# Designing a minibinder against a bacterial CheW-like protein

An isoleucine sits on a helix of our target, a bacterial CheW-like domain-containing protein, with leucines and a phenylalanine for neighbors. Together they form an oily patch bordered by polar groups, where a 69-residue helical minibinder is modelled to dock.

Target sequence: MSKFVVFEIEGSRYAVGIDKIQRIEPYSPDKNISAGNDADAREEISLVNFSPSRKLLEQTPEKINILYLDIGGKTYAMPVPRKLDIAEIEKLSQNPLLRKISIYFEKVGLVQDKPVLVLDIEGLSRS

Starting binder: NDAGLTPAERFDKMTQQVILHATVMVFRETGDKEFLRGRIKDTREYAKKNGSKSAAAVAEKYKRVLKAN

All structures and binding changes here are computer predictions, with nothing measured at the bench.

At the start, the binder's first helix lays F11, M14, T15, V18, I19, A22, M25 and V26 across the site. Its second helix adds F35, R39, D42 and Y46, and both helices touch that isoleucine, target I101. Each design makes substitutions in the current lead, the best binder so far, and is compared with it.

Design 1. With A to D at position 8, H to K at 21 and K to A at 41, the binder is predicted to bind more tightly. None of the old residues holds a lasting contact, and of the new ones only K21 reaches across, brushing target G11 and S12. The contacts do not clearly explain the gain, but all three substitutions carry forward into the current lead.

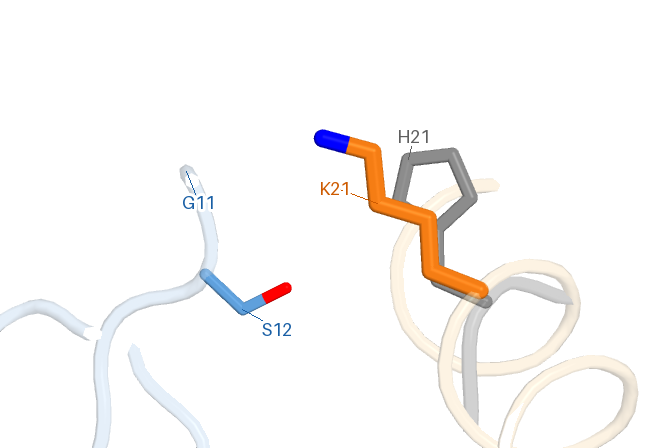
H to K at position 21 near target G11 and S12, with the old side chain gray, the new one orange and target residues blue. Dashes in these pictures mark polar contacts in a single prediction; only those that persist from model to model count as bonds in the text.

Design 2. Combining F to N at position 11, T to I at 15 and V to M at 26 is likely a major setback. In the lead, F11 rests against target K91 and L110, T15 against target N95, and V26 against target I101. The variant cannot be placed reliably, perhaps because a small, polar asparagine covers a leucine poorly. The lead stays.

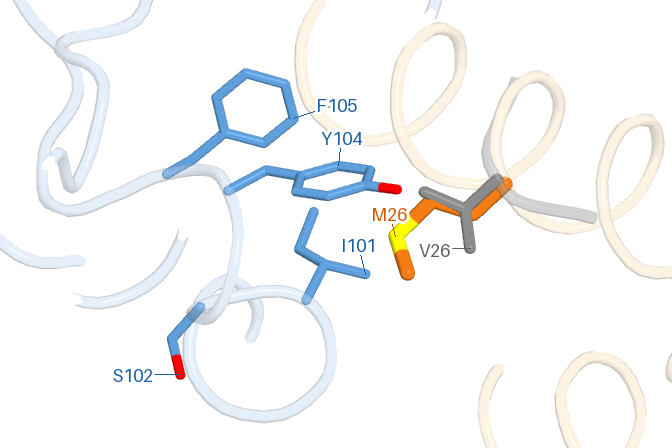
V to M at position 26, with target I101, Y104 and F105.

Design 3. With A to G at position 22 and F to R at 35, predicted affinity falls sharply. Both original residues touch target I101, and A22 also meets target F105. No dependable pose emerges. Glycine may loosen the helix, while arginine would bring charge to an oily surface.

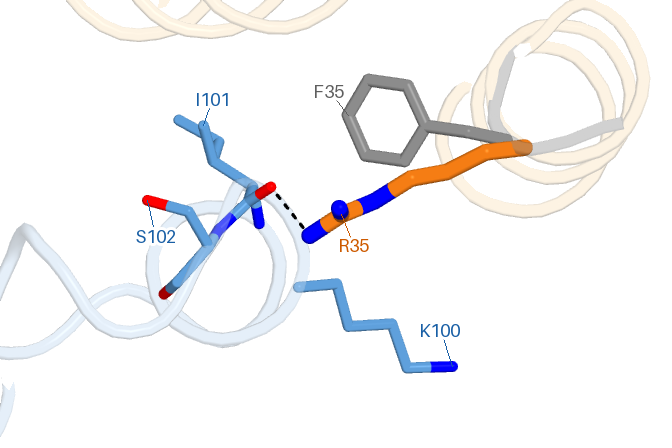
F to R at position 35, with target K100 and I101.

Design 4. Once E to Q at position 29 and Y to M at 46 are in place, modelled binding is far looser. The lead's E29 touches target S51, while its Y46 hydrogen-bonds to target N95 and lies along target P96 and L97. The new arrangement is uncertain, but methionine has neither tyrosine's ring nor its hydroxyl to offer that loop.

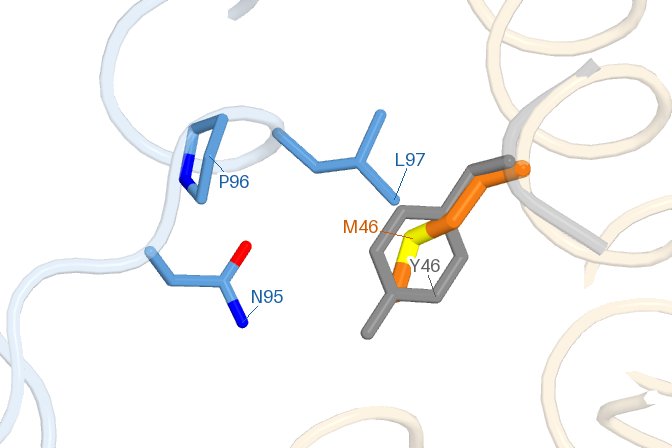
Y to M at position 46, with target N95, P96 and L97.

Design 5. Making Q to Y at position 16, I to L at 19 and F to I at 35 is likely a large step back. The lead's Q16 only grazes the site, but its I19 nestles among target N95, L97, L98 and I101, with binder F35 also covering that isoleucine. No convincing complex results, suggesting that shape may matter as well as oiliness.

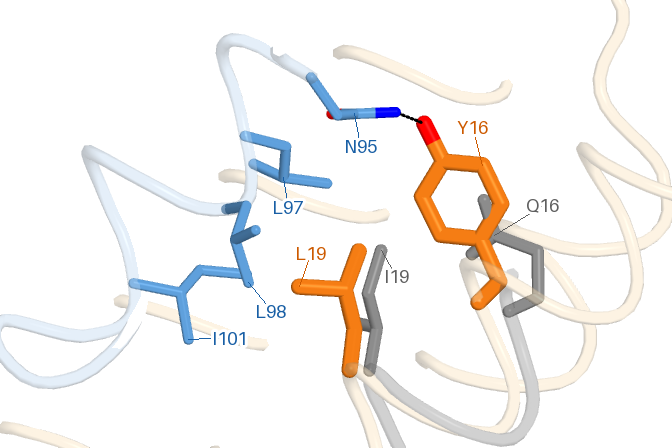
I to L at position 19 and Q to Y at 16, with target N95, L97, L98 and I101.

Design 6. With K to H at position 21 and F to E at 35, computed affinity decreases. The restored histidine hydrogen-bonds to target S12, but E35 only skims target K100 and I101. Binder A22 also loses target I101. Poorer hydrophobic cover plausibly outweighs the new contacts, which include binder M25 and V26 on target Y104 and binder R39 on target I101.

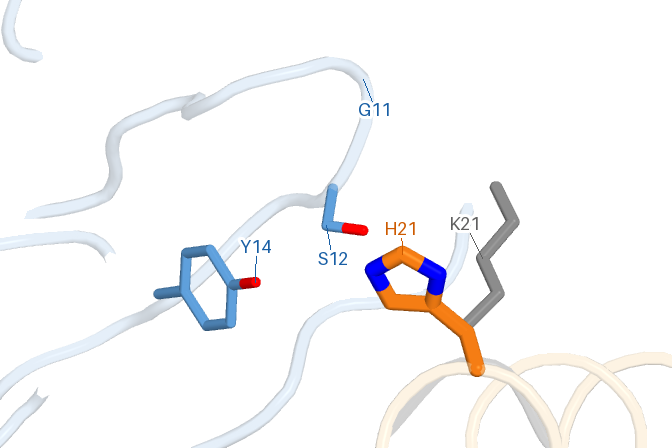
K to H at position 21, with target G11, S12 and Y14.

Design 7. After F to L at both positions 11 and 35, the binder is expected to bind more loosely. L11 still meets target K91 and L110, but L35 hardly reaches target I101, where the ring sat snugly. That points toward position 35, although the two substitutions are not tested separately.

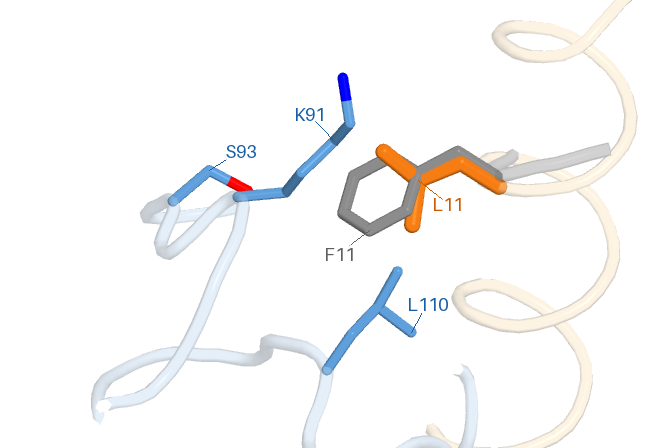
F to L at position 11, with target K91, S93 and L110.

Design 8. Pairing F to Q at position 11 with I to V at 19 is likely a severe setback. The first removes the ring from target K91 and L110, and the second shortens a side chain lodged beside target L97, L98 and I101. With no trustworthy pose, lost hydrophobic packing is only an inference.

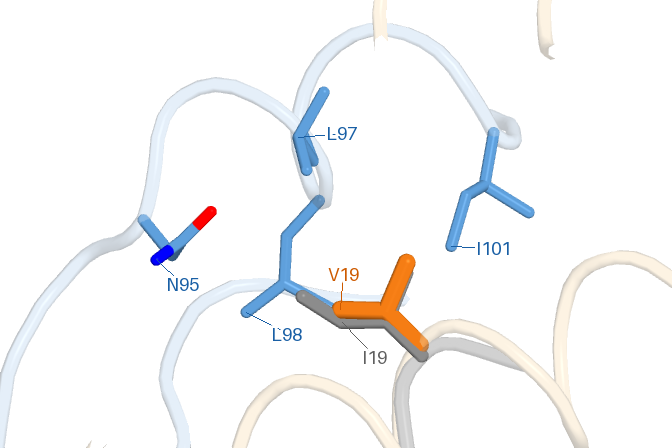
I to V at position 19, with target N95, L97, L98 and I101.

Design 9. With I to V at position 19, R to W at 39 and D to E at 42, predicted affinity drops steeply. The lead's R39 hydrogen-bonds to the backbone of target L97, and its D42 lightly touches target L97 and K100. The variant's position is unresolved. Valine again trims a central contact, and tryptophan may crowd the loop.

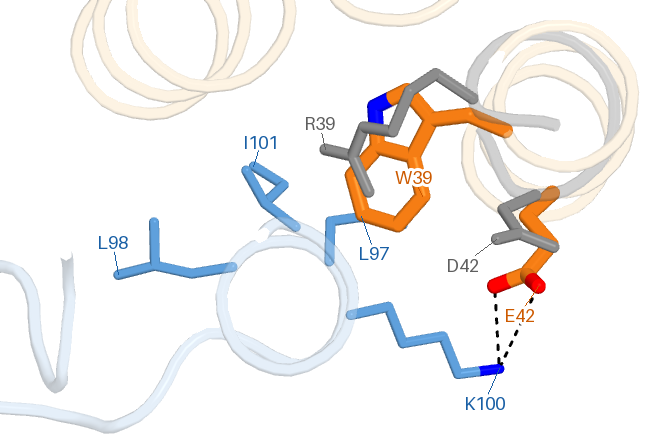
R to W at position 39 and D to E at 42, with target L97, K100 and I101.

Design 10. Once Y to L at position 62 and K to A at 67 are made, the binder is predicted to bind far more tightly. Both lie on the third helix, with no persistent target contact before or after. Elsewhere, binder D8 gains a salt bridge to target K91, binder F11 reaches target V108, and binder M14 meets target P115, while binder R39 lets go of target L97. The helices may be settling differently, an indirect effect that cannot be assigned to either substitution. Both carry forward in the new lead.

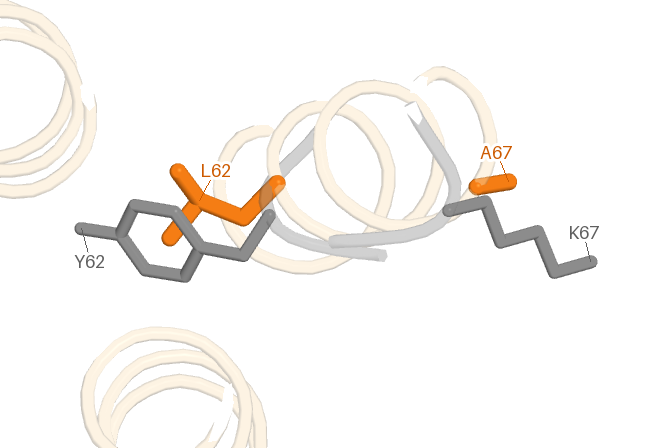
Y to L at position 62 and K to A at 67, with no target residue near enough to draw.

Design 11. Combining A to T at position 22 with Y to L at 46 is likely a big loss. The lead's small A22 fits against target I101 and F105, where a branched threonine may lack room. Leucine cannot reproduce the tyrosine's hydrogen bond to target N95. There is no reliable complex in which to check either idea.

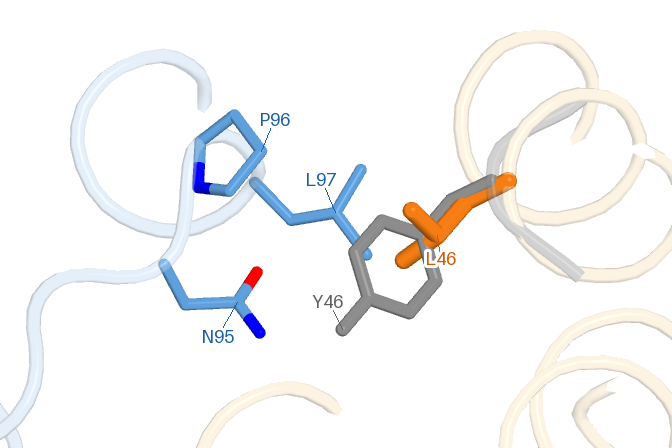
Y to L at position 46, overlaid on the earlier design's pose, with target N95, P96 and L97.

Design 12. With R to E at position 39 and D to S at 42, modelled affinity is much lower. The lead's R39 lies against target I101 and the like-charged target K100, so glutamate might seem a good match. However, it is shorter, and serine forfeits binder D42's salt bridge to that lysine. Either could matter, as the docking is uncertain.

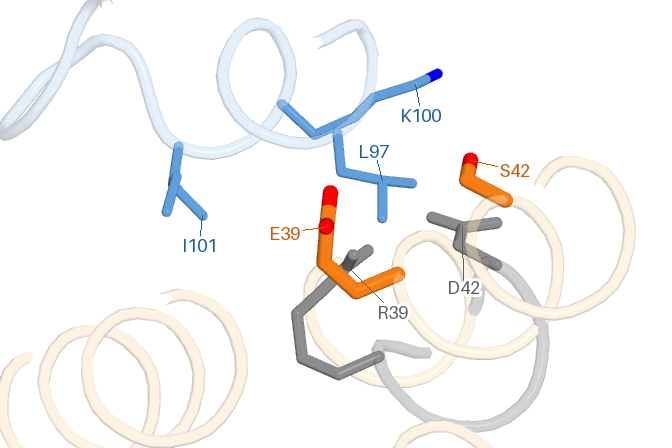
R to E at position 39 and D to S at 42, with target L97, K100 and I101.

Design 13. After D to E at position 8, V to L at 18 and E to R at 29, predicted binding is far looser. E8 loses the salt bridge to target K91, and L18 keeps target P115 and L117 but loses target V108. Where E29 hydrogen-bonds to target S51 and pairs with target K55, R29 sets a positive charge beside that lysine. Poorer charge matching at both ends of the helix probably contributes. Binder V26 and T43 also slip off target I101 and L97, respectively.

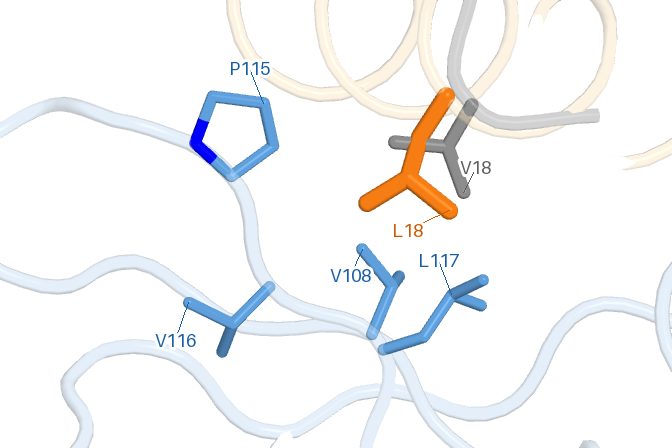
V to L at position 18, with target V108, P115 and L117.

Design 14. Pairing F to H at position 11 with Y to M at 46 is likely a substantial setback. The lead's F11 spans target K91, S93, V108 and L110, and its Y46 covers the target loop from N95 to L97. No clear pose is found. Histidine may be too polar for the first patch, and methionine again removes the ring and hydroxyl from the second.

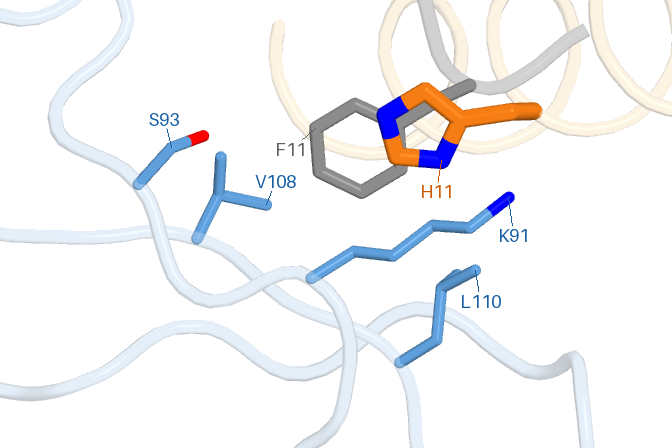
F to H at position 11, with target K91, S93, V108 and L110.

Design 15. With D to H at position 8, Q to R at 16 and R to K at 39, computed affinity decreases greatly. The lead's D8 pairs with target K91, its Q16 brushes target N95 and L97, and its R39 leans on target K100 and I101. The new contacts are unknown, but extra positive charge may suit this lysine-edged site poorly.

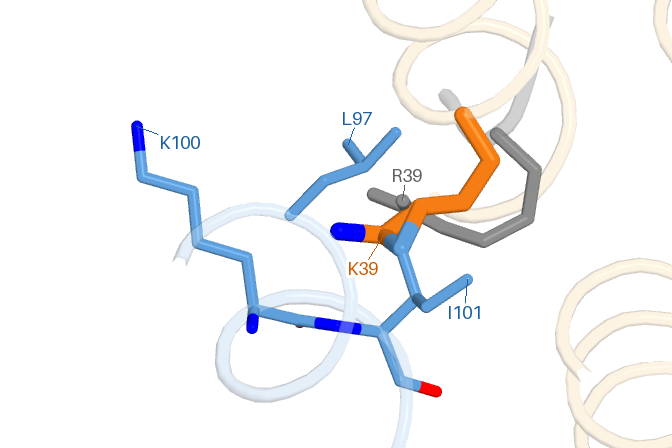
R to K at position 39, with target L97, K100 and I101.

Design 16. Given V to S at position 18, T to S at 23 and F to L at 35, the binder is expected to hold on far more weakly. The lead's V18 sits against target V108, P115 and L117, while its F35 and, faintly, T23 touch target I101. All three side chains shrink and no firm pose appears, consistent with underfilled hydrophobic patches.

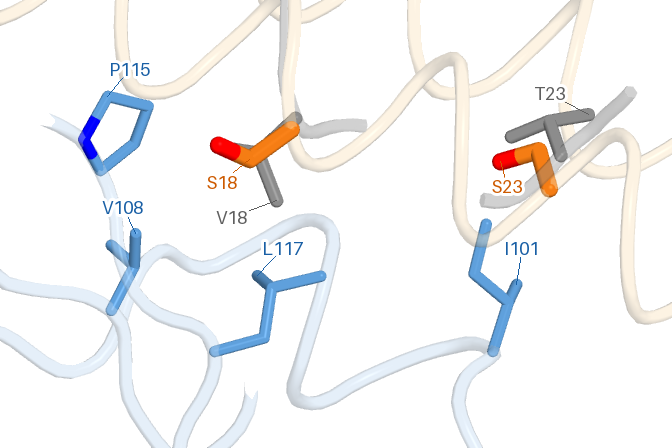
V to S at position 18 and T to S at 23, with target I101, V108, P115 and L117.

Design 17. Making K to L at position 21, A to E at 22 and R to W at 39 is likely much worse. Leucine cannot keep K21's hydrogen bond to the backbone of target G11. Glutamate would push charge toward target I101 and F105, and tryptophan would add bulk by target K100. These remain possible causes, since the variant has no credible placement.

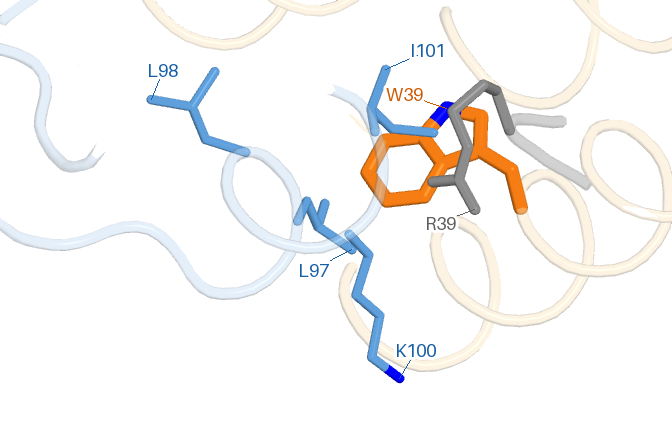
R to W at position 39, with target L97, L98, K100 and I101.

Design 18. With T to L at position 23, F to W at 35 and R to Q at 39, predicted affinity plunges. All three original residues border target I101, though T23 only just reaches it. Crowding there, or losing arginine's long side chain, could explain why no dependable pose is found.

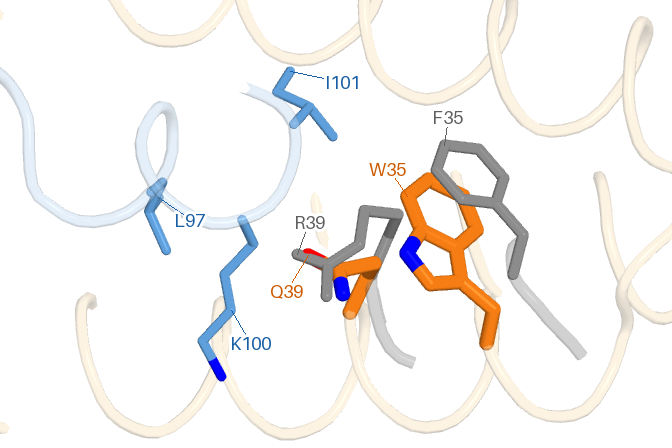
R to Q at position 39 and F to W at 35, with target L97, K100 and I101.

Design 19. Once F to W at position 35 and T to I at 43 are in place, the binder is predicted to bind about as before. W35 keeps the contact with target I101, and I43 the one with target L97. Target K100 loses both its salt bridge with binder D42 and its close like-charge approach to binder R39, changes that may cancel. Tryptophan alone therefore seems unlikely to explain design 18. The lead is unchanged.

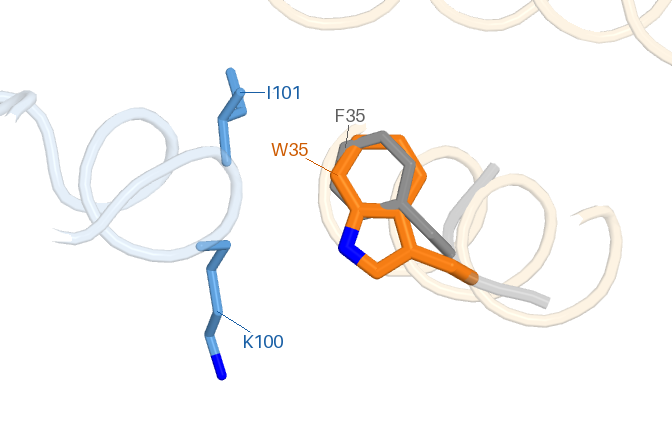
F to W at position 35, with target K100 and I101.

The best binder overall is design 10, predicted to bind far better than the start. It carries A to D at position 8, H to K at 21, K to A at 41, Y to L at 62 and K to A at 67.

Final binder: NDAGLTPDERFDKMTQQVILKATVMVFRETGDKEFLRGRIADTREYAKKNGSKSAAAVAEKLKRVLAAN

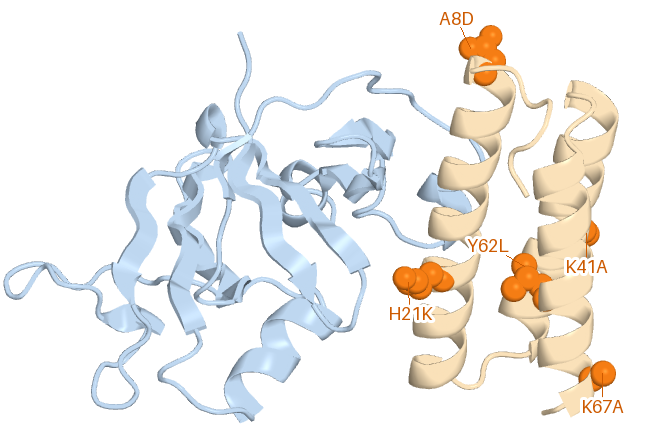
The final complex, with the target pale blue, the binder pale orange and side chains that differ from the start as orange spheres.

What does this target want? Because substitutions always come in groups, preferences at single positions are inferences. The predictions favor a closely fitted hydrophobic face on the binder's first helix: F11 over target V108 and L110, V18 against target P115 and L117, I19 among target L97, L98 and I101, and a small A22 beside target I101 and F105. On the binder's second helix, they favor a large aromatic at 35, Y46 for its ring and hydrogen bond at target N95, and keeping R39 despite the nearby positive charge.

Around the rim, the favored binder sets acidic D8, E29 and D42 opposite target K91, K55 and K100, though the last pairing appears dispensable in some settings. Its L62 and A67 are worth keeping together even without direct contact. The predictions argue against shrinking the hydrophobic anchors or making them polar, putting charge at binder positions 22 or 35, and facing target K55 with another positive side chain.